Engineer: What is the target?

Analyst: A bL12 family ribosomal protein from Treponema, possibly just one domain of it. The site is mostly helical, with nonpolar methionine and leucine side chains among several lysines.

Engineer: Here is the target sequence: MKKIIHIIITITFLALLNSCTHNSNDDIKKDSPSTNITQNQFSQNSTDNEEEQAEFTVILESFDPAKKMDVIKAVKAATGLGLKEAMAIVTGAPQVVKEGVSKADADKLIADITAAGGKVSKK

And the starting 80-residue minibinder: SYEARRIMTGLLDAFPGGNLDGMLQRLDQLTEYYEREGDEEPLRIIYALIRLVRRLKRTGDERISEEIERNTDALMDLVP

How do they meet?

Analyst: Every structure and binding verdict here is computed, not measured. Binder helices 1 and 4 cover target Met69, Leu83 and Met87. Binder Arg5, Asp13 and Asp73 form salt bridges with target Asp70, Lys68 and Lys76, respectively. Each variant is compared with the baseline, the best design so far.

Engineer: What about Phe15 to Lys in helix 1, with Asp73 to Met in helix 4?

Analyst: The pair is predicted to be very damaging, and no reliable pose emerges. Phe15 lies against target Lys84 and Met87, and Asp73 pairs with target Lys76. Either loss could be responsible.

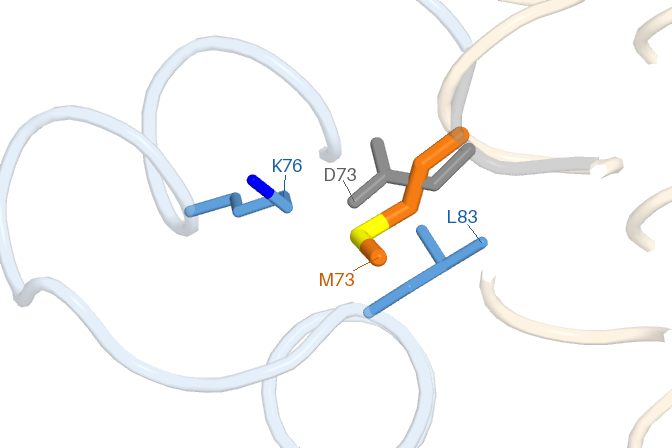
Asp73 to Met beside target Lys76 and Leu83, with the old side chain gray, the new one orange and target residues blue. Each close-up shows one of several predicted models, with close polar atoms joined by dashes; the description keeps to bonds found in a majority of the models.

Engineer: And Asp73 to Gln alone?

Analyst: It is predicted to bind more weakly. Glutamine still touches target Lys76 but loses the salt bridge and the contact with target Leu83, suggesting that a short acid fits best.

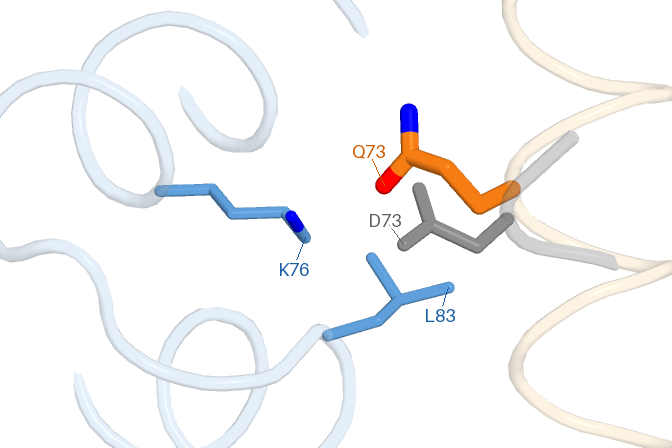
Asp73 to Gln, with target Lys76 and Leu83.

Engineer: Glu69 to Lys in helix 4, plus Val79 to Ile in the following loop?

Analyst: Much weaker binding is predicted, with no dependable placement. Glu69 hydrogen-bonds to the backbone of target Lys84, and Val79 rests on target Met69. Lysine cannot accept that bond, though the isoleucine may also contribute.

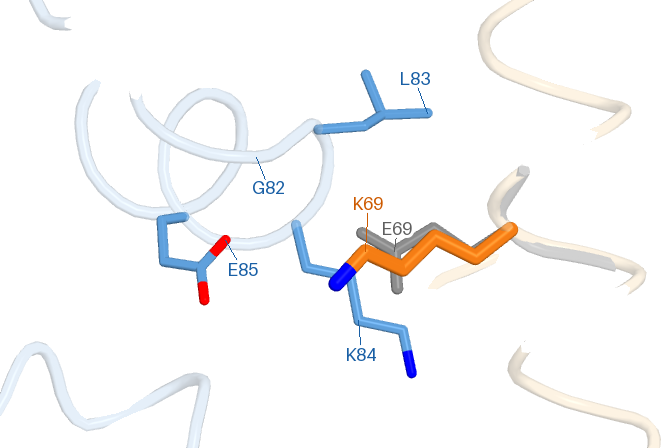
Glu69 to Lys, overlaid on the earlier pose, near target Leu83, Lys84 and Glu85.

Engineer: In helix 1, Leu12 to Glu and Asp13 to Trp?

Analyst: This is predicted to be severely damaging, leaving the pose uncertain. It puts a charge where Leu12 meets target Met69 and Met87, and removes the acid paired with target Lys68. Both are plausible causes.

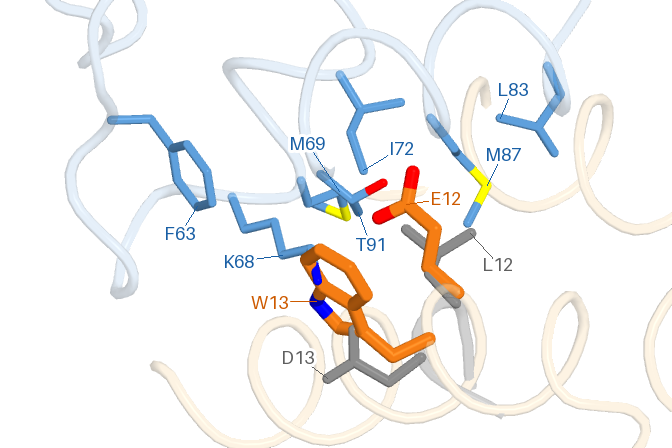
Leu12 to Glu and Asp13 to Trp, overlaid on the earlier pose, near target Lys68, Met69 and Met87.

Engineer: What does Glu69 to Gln do?

Analyst: The variant is predicted to bind more weakly. Glutamine removes a like charge near target Glu85 and lies against target Leu83 and Lys84, but the backbone hydrogen bond disappears. Here that bond may outweigh the repulsion.

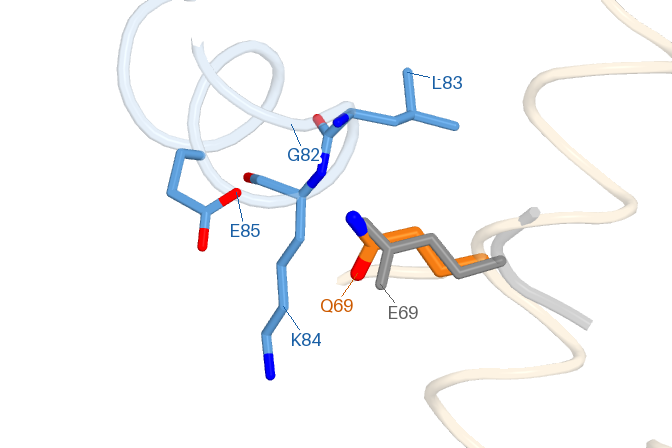
Glu69 to Gln, with target Leu83, Lys84 and Glu85.

Engineer: Leu12 to Ile together with Glu69 to Asp?

Analyst: They are predicted to be damaging. Isoleucine keeps both target methionines, while the shorter acid moves its backbone bond from target Lys84 to Leu83. Binder Thr9 also leaves target Lys68. Neither substitution can be singled out.

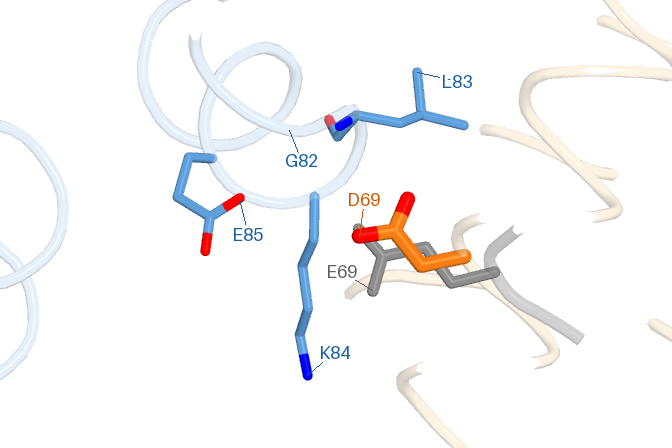
Glu69 to Asp, with target Leu83, Lys84 and Glu85.

Engineer: Pro16 to Phe, in helix 1?

Analyst: That is predicted to be advantageous and becomes the baseline. Proline touches only target Met87, whereas phenylalanine also reaches Leu83 and Lys84. The pose shifts, separating binder Leu12 from target Met69 and binder Phe15 from target Met87, but the ring's broad nonpolar surface seems to compensate.

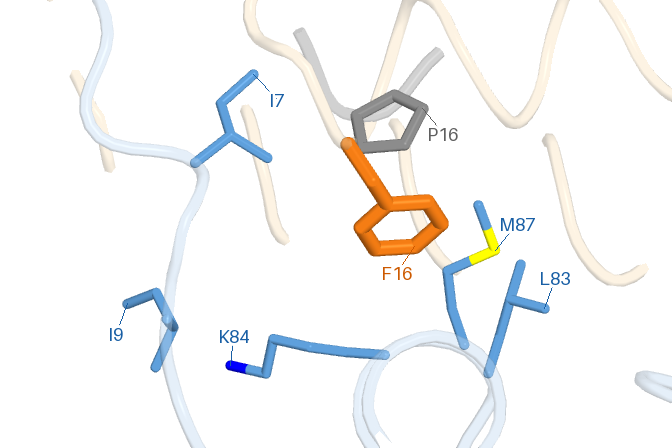
Pro16 to Phe, with target Leu83, Lys84 and Met87.

Engineer: Phe15 to Gly with Asp73 to Asn?

Analyst: Predicted binding is weaker. Neither residue at binder position 15 has a lasting contact, though glycine could loosen the helix. Asparagine reduces the salt bridge with target Lys76 to a hydrogen bond, and binder Phe16 slides toward target Ala88 and Thr91.

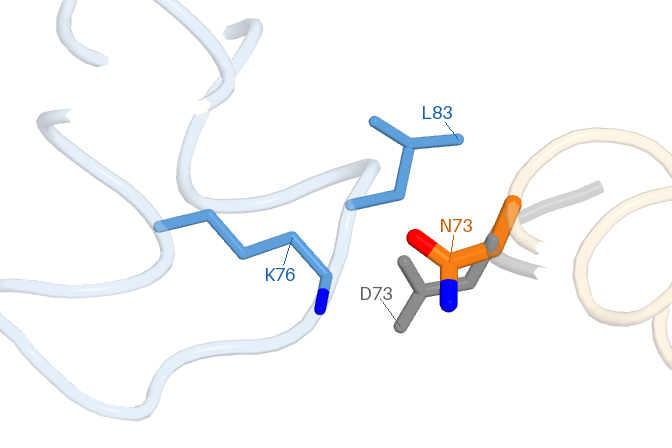
Asp73 to Asn, with target Lys76 and Leu83.

Engineer: How about Phe16 to Leu and Val79 to Arg?

Analyst: The combination is predicted to bind far more weakly. In a shifted pose, leucine keeps only target Met87, and binder position 79 loses both target Met69 and its backbone bond to target Lys73. Both helices probably lose support.

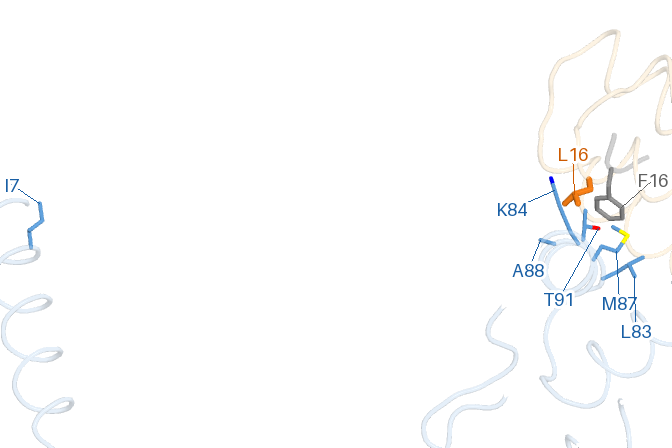
Phe16 to Leu, with target Leu83, Lys84 and Met87.

Engineer: Met8 to Ser in helix 1, plus Phe16 to Asn?

Analyst: These are predicted to be strongly damaging. Serine only grazes target Met69, where methionine sits snugly, and asparagine retains only target Met87. The binder moves, losing Val79's bond to target Lys73. Small polar groups probably cover this oily surface poorly.

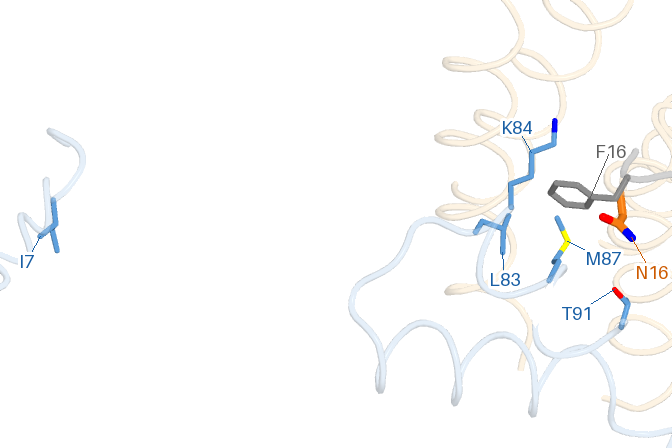
Phe16 to Asn, with target Leu83, Lys84 and Met87.

Engineer: Gly10 to Ala in helix 1, with Glu69 to Asn?

Analyst: This variant is predicted to bind more tightly, so both substitutions carry forward. Alanine, like glycine, makes no lasting contact but may steady the helix. Asparagine just brushes target Leu83 and Lys84, shedding the hydrogen bond and the repulsion. In the shifted pose, binder Leu12 regains target Met69 and binder Phe15 regains target Met87. The credit cannot be divided.

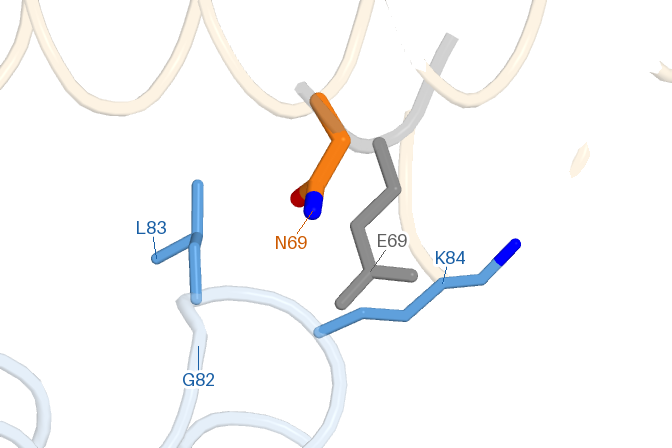
Glu69 to Asn, with target Gly82, Leu83 and Lys84.

Engineer: Asp73 to Phe?

Analyst: It is predicted to be highly damaging, with no credible pose. The ring cannot replace the salt bridge to target Lys76 and may crowd target Leu83.

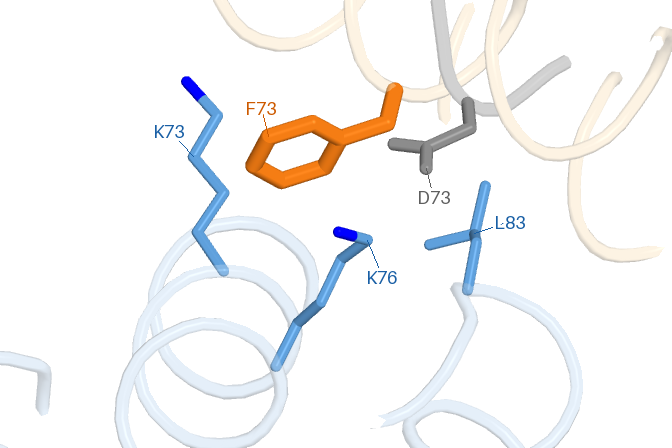
Asp73 to Phe, with target Lys73, Lys76 and Leu83.

Engineer: Glu32 to Arg, in helix 2?

Analyst: The charge reversal is predicted to be tolerated, with essentially no change, and the baseline stays. Neither side chain engages the target.

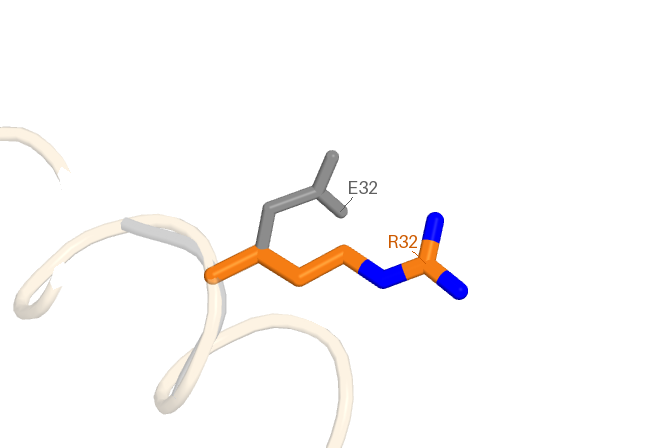
Glu32 to Arg, with the old binder overlaid on the new pose and no target residue near enough to draw.

Engineer: What happens with Asn69 to Gln?

Analyst: It is predicted to bind much more weakly. Glutamine makes fuller contact with target Leu83 and Lys84 but adds no hydrogen bond, and binder Phe15 loses target Met87. The contacts do not explain so large a drop.

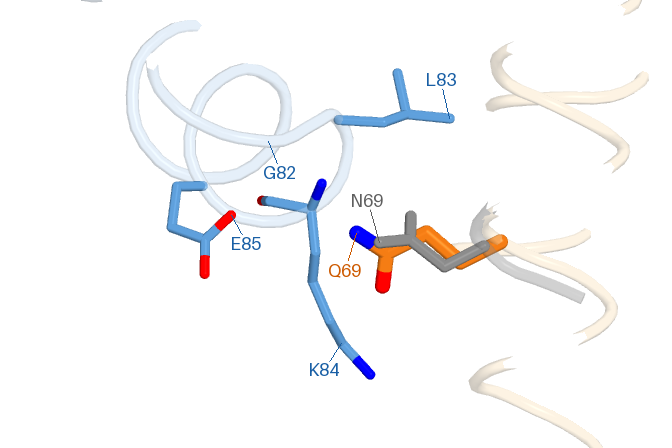
Asn69 to Gln, with target Leu83, Lys84 and Glu85.

Engineer: Asn69 to Tyr and Val79 to Trp?

Analyst: Together they are predicted to be very damaging. Tyrosine spans target Leu83, Lys84 and Met87, and tryptophan keeps valine's contacts. However, binder Leu12 loses target Leu83, and binder Asp73 packs less closely with target Lys76. The bulk may pry neighbors away.

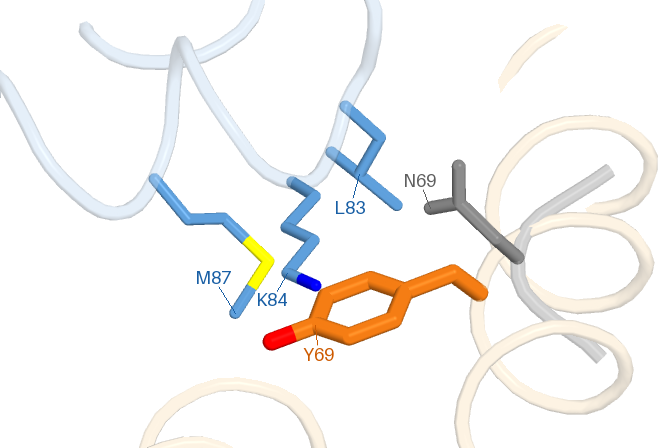
Asn69 to Tyr, with target Leu83, Lys84 and Met87.

Engineer: Leu12 to Gln?

Analyst: Predicted binding falls sharply, and the pose becomes unreliable. Leucine sits among target Met69, Leu83 and Met87, where burying a polar amide is probably costly.

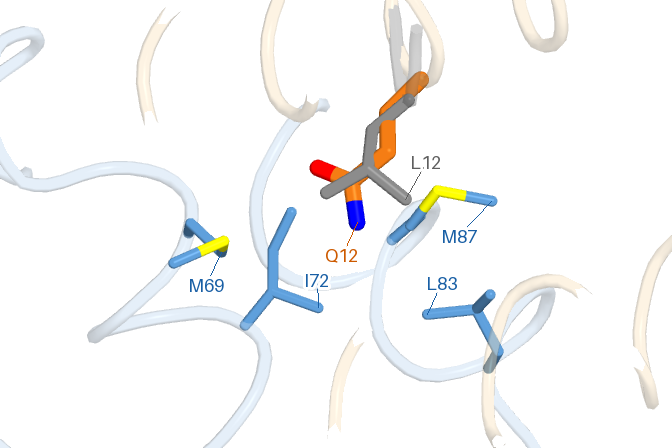
Leu12 to Gln, overlaid on the earlier pose, near target Met69, Ile72, Leu83 and Met87.

Engineer: Glu3 to Tyr in helix 1, with Asn69 to Glu?

Analyst: The pair is predicted to be advantageous and forms the new baseline. Binder position 3 has no persistent contact either way. Glutamate bonds to the backbone of target Leu83 and Lys84, despite nearby Glu85, while binder Phe15 leaves target Met87. Those bonds could explain the gain, but tyrosine may help indirectly.

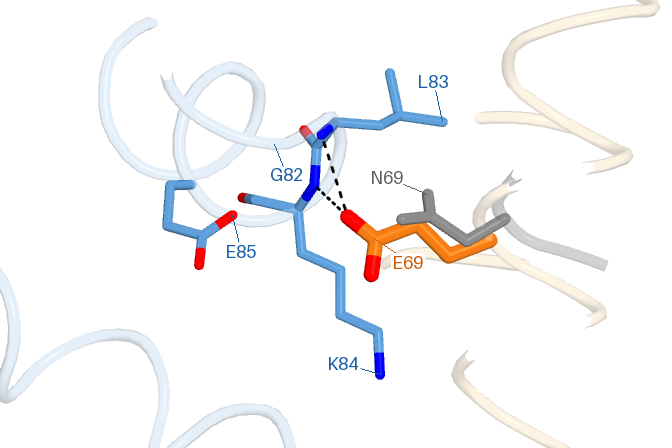
Asn69 to Glu, with target Leu83, Lys84 and Glu85.

Engineer: Met76 to Ile, in helix 4?

Analyst: The variant is predicted to bind more weakly. Isoleucine keeps target Met69 and Lys73, backbone bond included, but loses Ile72 and Leu83. It probably lacks methionine's reach.

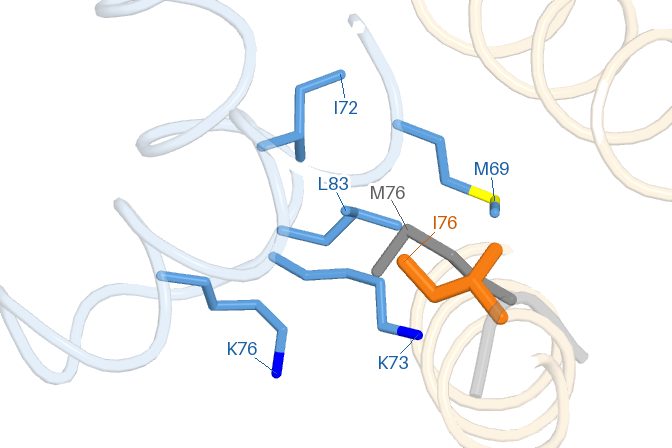
Met76 to Ile, with target Met69, Ile72, Lys73 and Leu83.

Engineer: Glu66 to Asp and Leu75 to Ala, both in helix 4?

Analyst: They are predicted to be damaging. Neither position holds a target contact, yet binder Leu12 loses target Leu83 and binder Met76 loses target Ile72. Altered support for the helix is a possible cause.

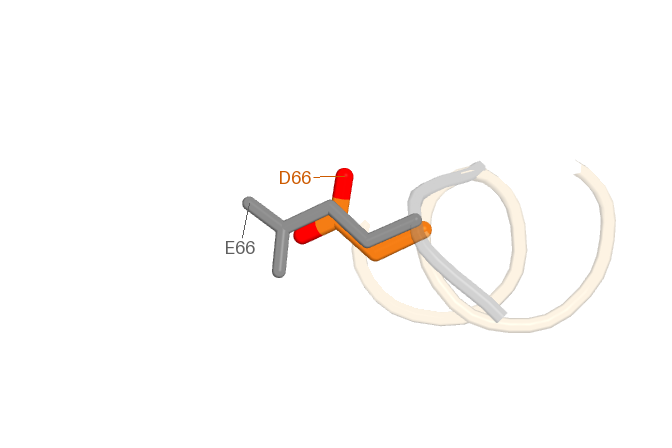
Glu66 to Asp, with no target residue near enough to draw.

Engineer: Which design is best overall?

Analyst: The one carrying Glu3 to Tyr, Gly10 to Ala and Pro16 to Phe, with Glu69 restored. It is predicted to bind far more tightly than the start, with a confidently modelled interface. Its sequence is: SYYARRIMTALLDAFFGGNLDGMLQRLDQLTEYYEREGDEEPLRIIYALIRLVRRLKRTGDERISEEIERNTDALMDLVP

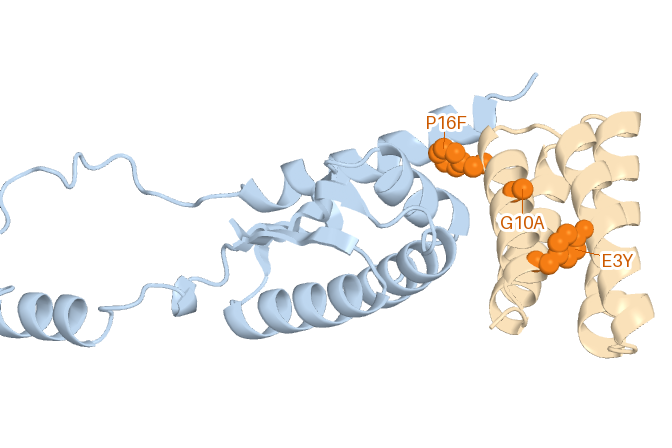
The final complex, with the target pale blue, the binder pale orange and side chains that differ from the start as orange spheres.

Engineer: So what does this target want from a binder?

Analyst: The predictions favor nonpolar coverage of target Met69, Leu83 and Met87, with leucine at binder position 12, a long methionine at 76 and phenylalanine at 16, which ends up against target Ile5, Met87, Ala88 and Thr91. Binder Met8, Phe15, Thr72 and Val79 extend that surface, though none is varied alone.

At the rim, they favor binder Asp73 opposite target Lys76. Binder Arg5 and Asp13 keep their salt bridges, but their individual value is untested. Binder position 69 takes glutamate bonded to the target backbone, or asparagine in one context. The predictions argue against glutamine there, a polar residue at binder position 12, a shorter branched one at 76, and replacing the acid at 73.